Q: A phenylalanine on one helix of this target, an SGNH/GDSL hydrolase family protein from Enterobacterales, lies against the CDR2 loop of a designed nanobody.

The target is: MIISLGTNDFVQYGSDEWLKYYSLVFQFIAEIQSENPLATIVWISPPHLKNPEHERYLIHTRHIIKHSAMLLNIHYLDINQPHILGTQWQSVIHNETVRTDDGIHITRKGGVRVIREVVKILNGQD

The starting nanobody is: QVQLVESGGGLVQAGGSLRLSCAASGFTIRGGTAAWYRQAPGKEREWVAAINVLGDTTRYADSVKGRFTISRDNAKNTVYLQMNSLKPEDTAVYYCNVFKVTSPYGSENYWGQGTQVTVSA

Structure prediction before any mutation:
């Protein structure tokens, strides 16, 4: 089971919305686990965005998702690694265009890099 | 001084109950998630239960579901584990964990030193 949520979840650290979001992420994972007790669950991190204002908020979002995944023992795949989409927003990695010009979406070739890593997790290889 | 301290462990007969407490000092548990883990002699530490930042959602390991209840009281800065219908296989050192996101870029992971629970047949 693959979750690719959070890319549009802009919450300010320390706000009431941040606490509610943090609670909802936990609740969402718990509900999936309750309904799918045998499923392997992978939450794909939100990718880096080009807009620095949005990216600054996503730092908090990724932190909440990662911690909640670790606590509830589901897989968190950080796709912002050098061999996937890179540690910062960049459109081209190793001569492949992995991000679109809109600064938000990933290309088909970027998606192949992500899916390769998801398959490793589902097969127990990483 | 920053610490978590578990208490309420002890010796109990199978079918009995215990209530563990995990009191925080030097920091507030508010804004953090909490969990209980346990470790039996010669075994790896295993996750037992978790409670979210608002206290409205909980999760349990299958081995304890329906018997154990995690709760929190932010005003008392304390996390609890109510353990009912105890079995000998519940014998372990029980550890409390609180995890806080402390800044946009940072987090702190607090562990207690453990409390022994022994369940006799």
């Amino acid at each position: 089971m693959i979750i690719s949520l959070g890319t549009n979840d802009f919450v300010q650290y320390g706000s009431d919305e941040w606490l509610k979001y943090y609670s909802l992420v936990f609740q969402f994972i718990a509900e999936i686990q309750s309904e799918n007790p045998l499923a392997t669950i992978v939450w794909i991190s939100p990718p880096h965005l080009k807009n620095p204002e949005h990216e600054r908020y996503l730092i908090h979002t990724r932190h909440i998702i990662k911690h909640s995944a670790m606590l509830l023992n589901i897989h968190y795949l950080d796709i912002n690694q050098p061999h996937i989409l890179g540690t910062q927003w960049q459109s081209v990695i190793h001569n492949e265009t992995v991000r679109t010009d809109d600064g938000i979406h990933i290309t088909r070739k970027g998606g192949v890099r992500v899916i390769r890593e998801v398959v490793k997790i589902l097969n127990g290889q990483d | 001084q920053v610490q978590l301290v578990e208490s309420g462990g002890g010796l109990v007969q199978a079918g009995g109950s215990l209530r563990l407490s995990c009191a925080a000092s030097g920091f507030t548990i508010r804004g953090g998630t909490a969990a209980w883990y346990r470790q039996a002699p010669g075994k790896e530490r295993e996750w037992v239960a978790a409670i979210n930042v608002l206290g409205d959602t909980t999760r349990y390991a299958d081995s304890v579901k329906g018997r154990f209840t995690i709760s929190r009281d932010n005003a008392k800065n304390t996390v609890y584990l109510q353990m009912n219908s105890l079995k000998p296989e519940d014998t372990a050192v029980y550890y409390c964990n609180v995890f806080k996101v402390t800044s946009p870029y940072g987090s702190e992971n607090y562990w207690g030193q453990g409390t022994q629970v022994t369940v006799s047949a």

How do they meet?

A: That is target F26. The binder's CDR2 covers it and nearby S23, while CDR3 reaches target Y13, W18, Y22, H63 and H67. These structures and every effect on binding are computed, not measured. Each step mutates the template, meaning the best design so far.

Q: The first step is N to L at position 52 with S to V at position 103. N52 hydrogen-bonds to target S23 and touches F26, and S103 has a backbone hydrogen bond to target Y13. Upgrade or downgrade?

A: A large predicted downgrade. No reliable binding pose emerges, so contacts cannot show which mutation is responsible.

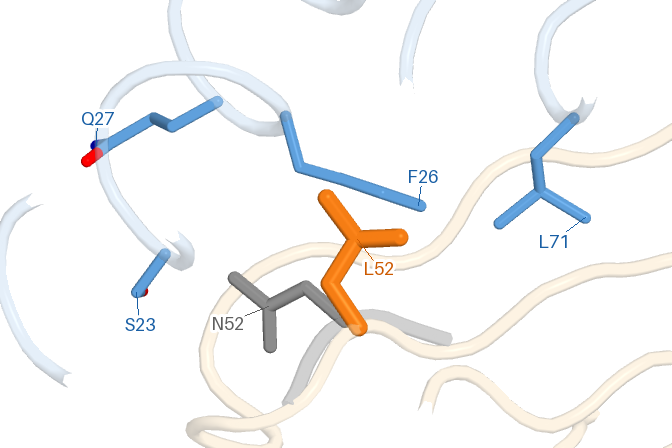
N to L at position 52, overlaid on the earlier pose near target S23 and F26, with the old side chain gray, the new one orange and target residues blue. Each close-up shows one of several predicted models, with close polar atoms joined by dashes; some don't hold up in repeat predictions, and the text doesn't count them.

Q: What happens with V to K at position 53 and G to Q at position 106? V53 rests on target Y22 and S23, and G106 grazes target H63.

A: Predicted binding falls sharply, and the nanobody's placement becomes uncertain. A charge beside target Y22 or the loss of a flexible glycine could be the cause.

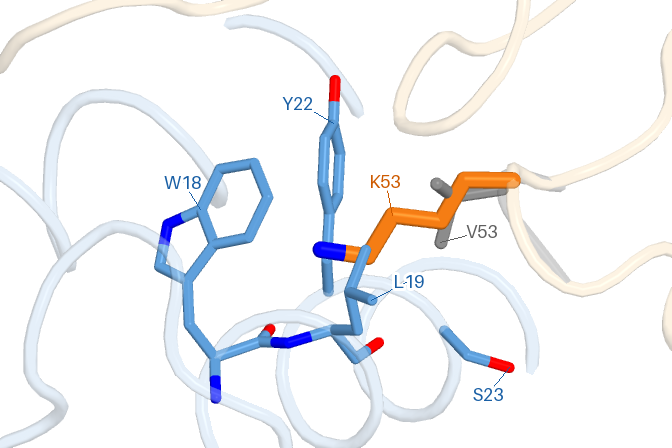
V to K at position 53, overlaid on the earlier pose near target Y22 and S23.

Q: Binder V101 sits among target Y13, W18, Y22 and H63. Does V to I at position 101 hold the target more firmly?

A: Yes, far more firmly in the prediction, and this becomes the template. I101 keeps those contacts, including a backbone bond to target Y13, and also reaches I64. Its extra carbon probably fills this largely aromatic pocket better.

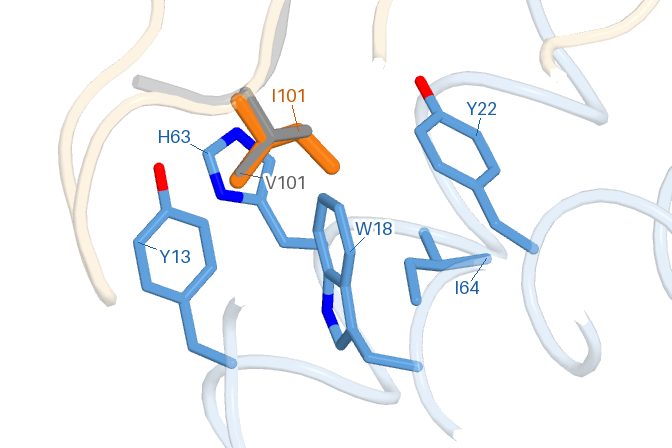
V to I at position 101, among target Y13, W18, Y22, H63 and I64.

Q: Does T to L at position 33 make a better binder? T33, in CDR1, touches target Y22 and L71 and hydrogen-bonds to H67.

A: No, it is predicted to be poorer. Leucine touches all three and target F26, but the H67 bond goes, as does binder P104's backbone bond to target H63. Added packing apparently does not repay those losses.

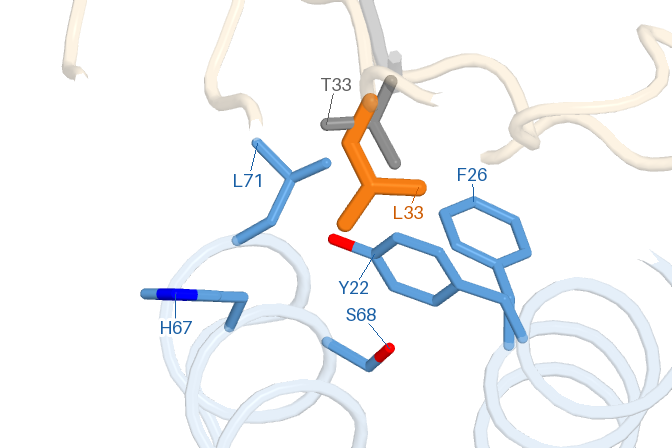
T to L at position 33, beside target Y22, F26, H67 and L71.

Q: Next is N to K at position 52 with R to A at position 59. N52 bonds to target S23, while R59 lies across target F26, A30 and L72 and bonds to Q33. Upgrade or downgrade?

A: A large computed downgrade, with no dependable pose. Alanine cannot span arginine's contacts, and lysine may crowd position 52, but the effects are not separated.

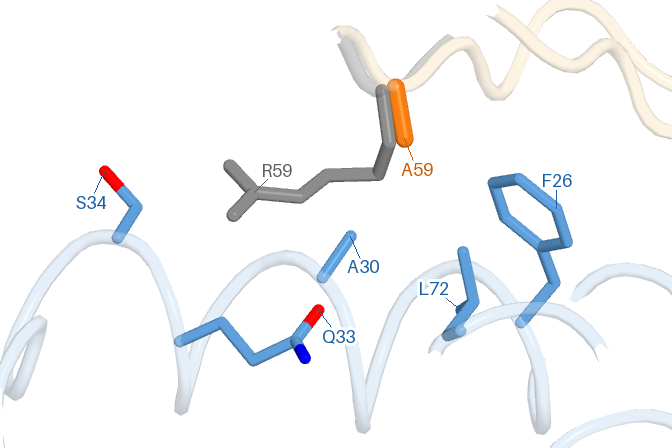
R to A at position 59, overlaid on the earlier pose near target F26, Q33 and L72.

Q: What do D to Y at position 56 and T to Y at position 57 do to binding? D56 hydrogen-bonds to target S23 and Q27, and T57 touches target F26 and bonds to Q27.

A: Binding is expected to decrease. Y57 keeps threonine's contacts, but Y56 finds no stable partner, so losing aspartate's bonds is a plausible cause.

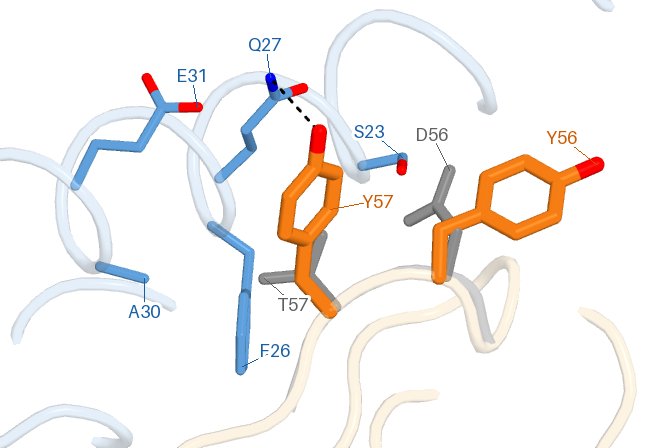
D to Y at position 56 and T to Y at position 57, near target S23, F26 and Q27.

Q: Is the grip firmer with T to V at position 58 and S to Y at position 103? T58 only brushes target F26, and S103 now just skims target Y13 and H63.

A: No, it is modelled as about equally firm, so the template stays. Y103 leans on target Y13, perhaps offsetting the backbone bonds lost by binder T102 and P104.

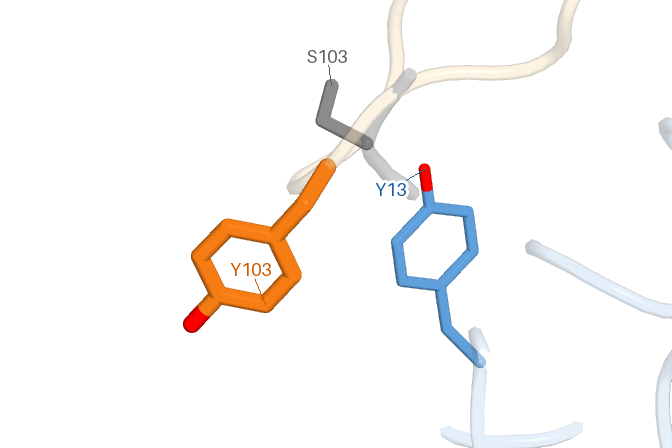
S to Y at position 103, beside target Y13.

Q: At that same lightly engaged serine, does S to N at position 103 give a better binder?

A: No, the two are predicted to be on par. N103 makes a backbone bond to target Y13, which needs no particular side chain, and it is not carried forward.

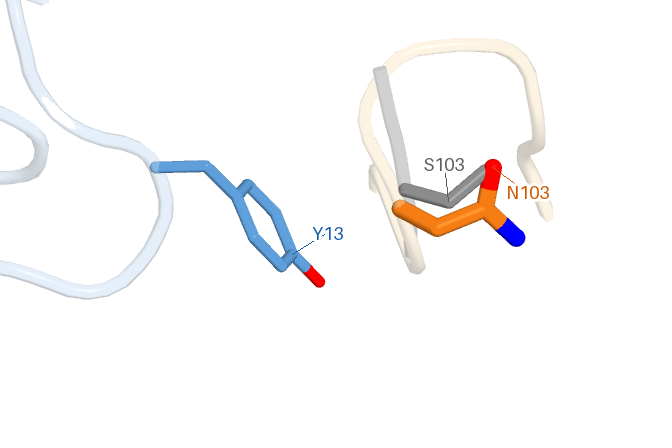
S to N at position 103, beside target Y13.

Q: Is G to Y at position 31 with I to N at position 101 an upgrade or a downgrade? G31 grazes target W18, L19 and Y22, and I101 fills the aromatic pocket.

A: A large downgrade, as modelled. Y31 meets target W18 and L19, but N101 loses packing against target Y13 and I64, and binder T33 and P104 lose their bonds to target histidines. A polar amide probably suits the pocket poorly, though Y31 may contribute.

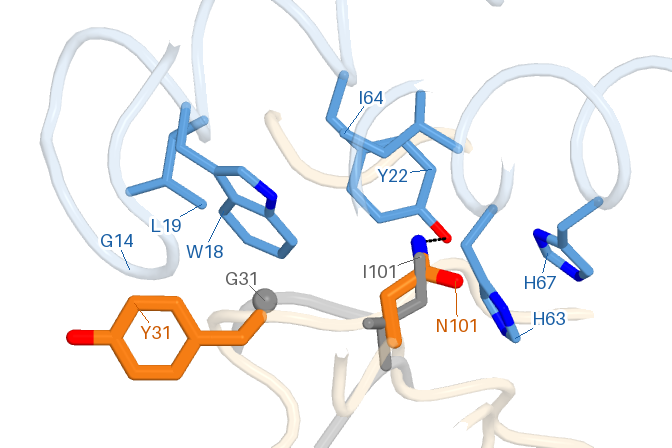
G to Y at position 31 and I to N at position 101, near target W18, L19, Y22 and I64.

Q: What happens with T to Y at position 33 and R to Y at position 59? The old residues bond to target H67 and Q33, respectively.

A: Computed binding drops steeply, and no trustworthy complex forms. Either ring may be too bulky for its place.

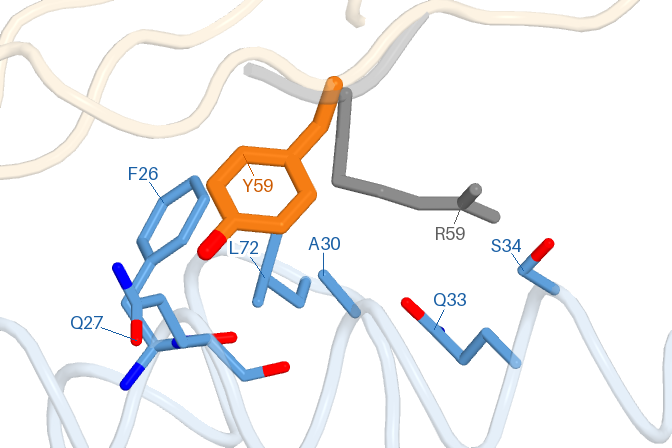
R to Y at position 59, overlaid on the earlier pose near target F26, A30 and Q33.

Q: Binder V53 and I101 both touch target Y22. Do V to I at position 53 and I to E at position 101 tighten the hold?

A: No, the predicted hold is far looser, with no settled pose. Burying a charge in the pocket is the likelier problem, although neither mutation appears alone.

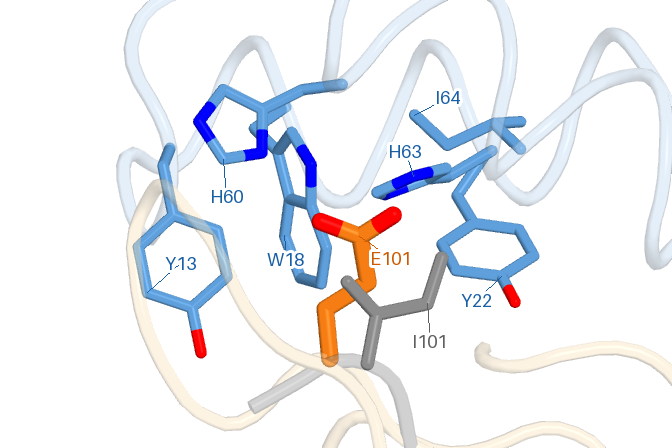
I to E at position 101, among target W18, Y22, H63 and I64.

Q: Is the binder better with L to H at position 54 and S to W at position 103? L54 rests on target S23, and S103 skims target Y13 and H63.

A: No, it is predicted to be much poorer. H54 adds target L19, K20 and a bond to S23, and W103 lies against target Y13 and H60. Binder D56, T102 and P104 each lose a hydrogen bond, but the contacts do not readily explain so large a drop.

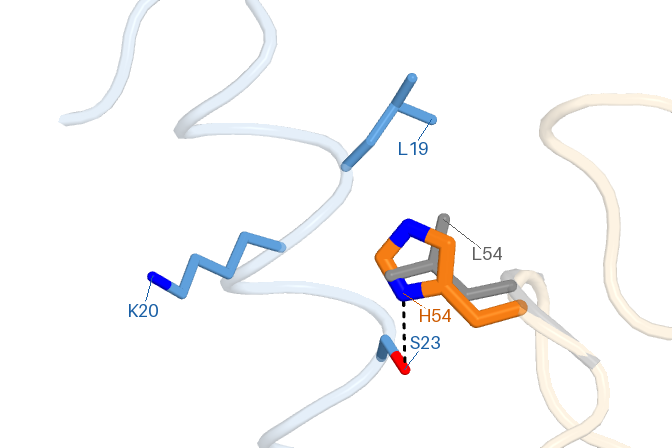
L to H at position 54, beside target L19, K20 and S23.

Q: Take N to Y at position 52 alone, where asparagine sits against target S23 and F26. Upgrade or downgrade?

A: A large predicted downgrade, leaving no credible pose. Leucine, lysine and tyrosine here all accompany that result, which suggests there is little room against the helix.

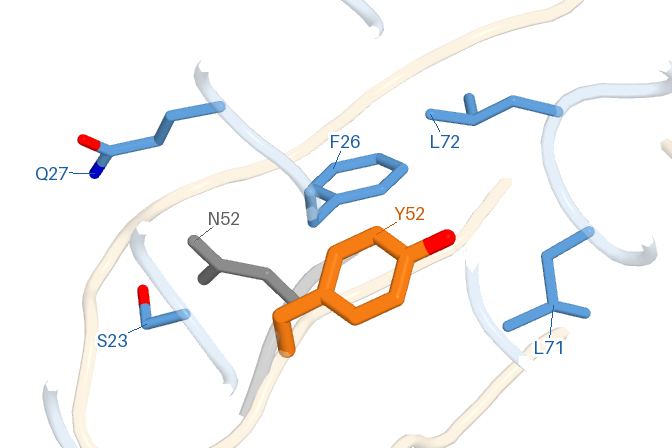
N to Y at position 52, near target S23, F26 and L71.

Q: What does L to I at position 54, next to target S23, do to binding?

A: Predicted binding stays about level, and the template is unchanged. I54 adds target L19, while binder D56 loses its bond to target S23 and binder N52 bonds to that serine's backbone instead. These shifts may cancel.

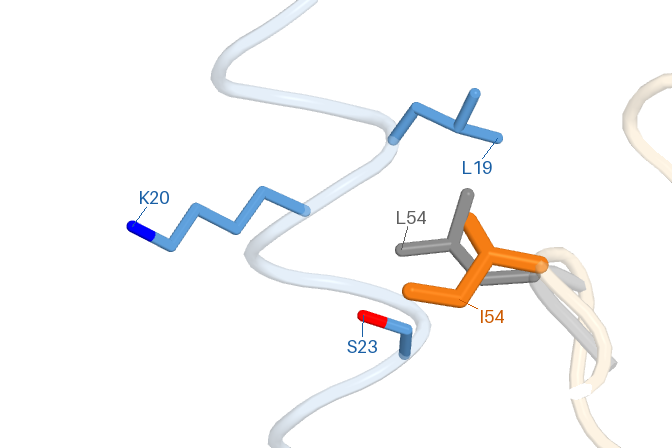
L to I at position 54, beside target L19, K20 and S23.

Q: Is the target held more firmly after T to S at position 57 and F to Y at position 99? T57 touches target F26 and bonds to Q27, and F99 lies against target H67.

A: Yes, more firmly by prediction, and both join the template. S57 keeps the packing without the bond. Y99 stays on target H67 and gains a hydrogen bond to H63. Its new hydroxyl is a plausible reason, but the credit belongs to the pair.

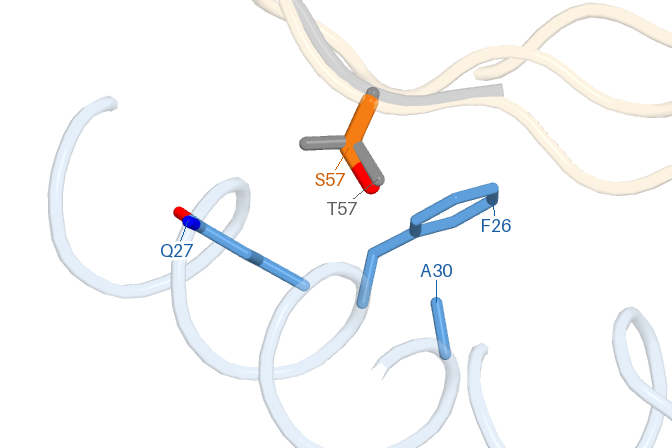
T to S at position 57, near target F26, Q27 and A30.

Q: Do T to A at position 33 and I to L at position 101 make a better binder? T33 touches target Y22 and L71 and bonds to H67, and I101 contacts target W18, Y22, H63 and I64.

A: No, a far poorer one is predicted. A33 loses the bond and hardly reaches the target, while L101 keeps isoleucine's partners. That points toward alanine, though leucine's different branching may also matter.

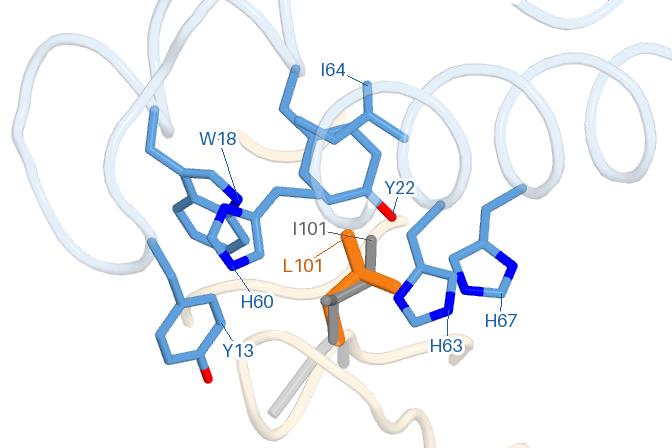
I to L at position 101, among target W18, Y22, H63 and I64.

Q: And N to S at position 52 with P to H at position 104? N52 bonds to target S23 and touches F26, while P104 touches target I59 and has a backbone bond to H63. Upgrade or downgrade?

A: A predicted upgrade, and both are kept. S52 still touches target S23 and F26 without the hydrogen bonds, and H104 has no lasting contact. Binder L54 gains target L19 and K20, and binder T33 packs against target H67. A smaller residue at 52 may let CDR2 settle closer, but the contacts explain this only partly and neither mutation is isolated.

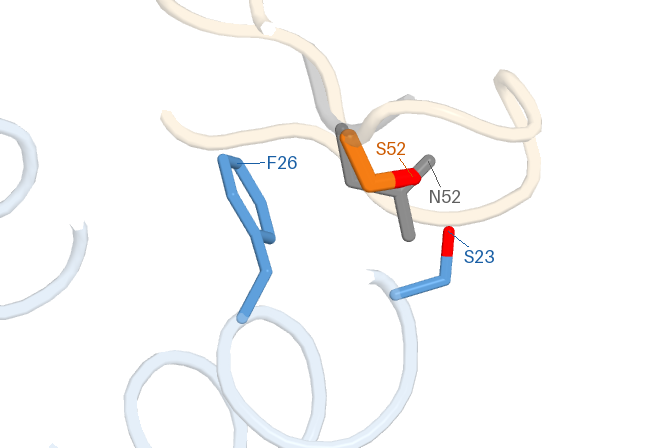
N to S at position 52, beside target S23 and F26.

Q: Which design is best overall?

A: This last template, carrying S52, S57, Y99, I101 and H104, is predicted to bind far better than the start, with a confidently modelled interface.

Its sequence is: QVQLVESGGGLVQAGGSLRLSCAASGFTIRGGTAAWYRQAPGKEREWVAAISVLGDSTRYADSVKGRFTISRDNAKNTVYLQMNSLKPEDTAVYYCNVYKITSHYGSENYWGQGTQVTVSA

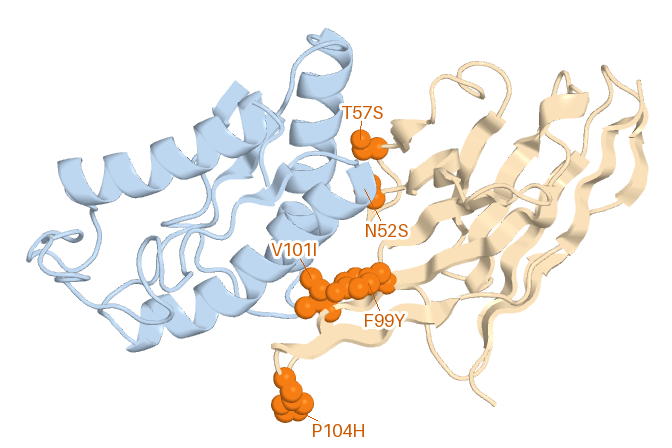
The whole final complex, with the target pale blue, the binder pale orange and side chains that differ from the start as orange spheres.

Q: What does this target want from a binder?

A: The predictions most clearly favor isoleucine at binder position 101, filling the pocket of target W18, Y22, H63 and I64. They also favor hydroxyl groups facing the target's histidines, with threonine at 33 bonding to H67 and, on paired evidence, tyrosine at 99 bonding to H63. Along the helix bearing target F26, they favor small polar residues at binder positions 52 and 57, and keeping V53, D56 and the long R59, with leucine or isoleucine at 54.

They disfavor bulk at 52 and leucine at 33, and, less certainly, other replacements at 33 and polar or charged residues at 101. Extra contacts alone do not ensure better predicted binding, since several variants touch more of the target and still fare worse.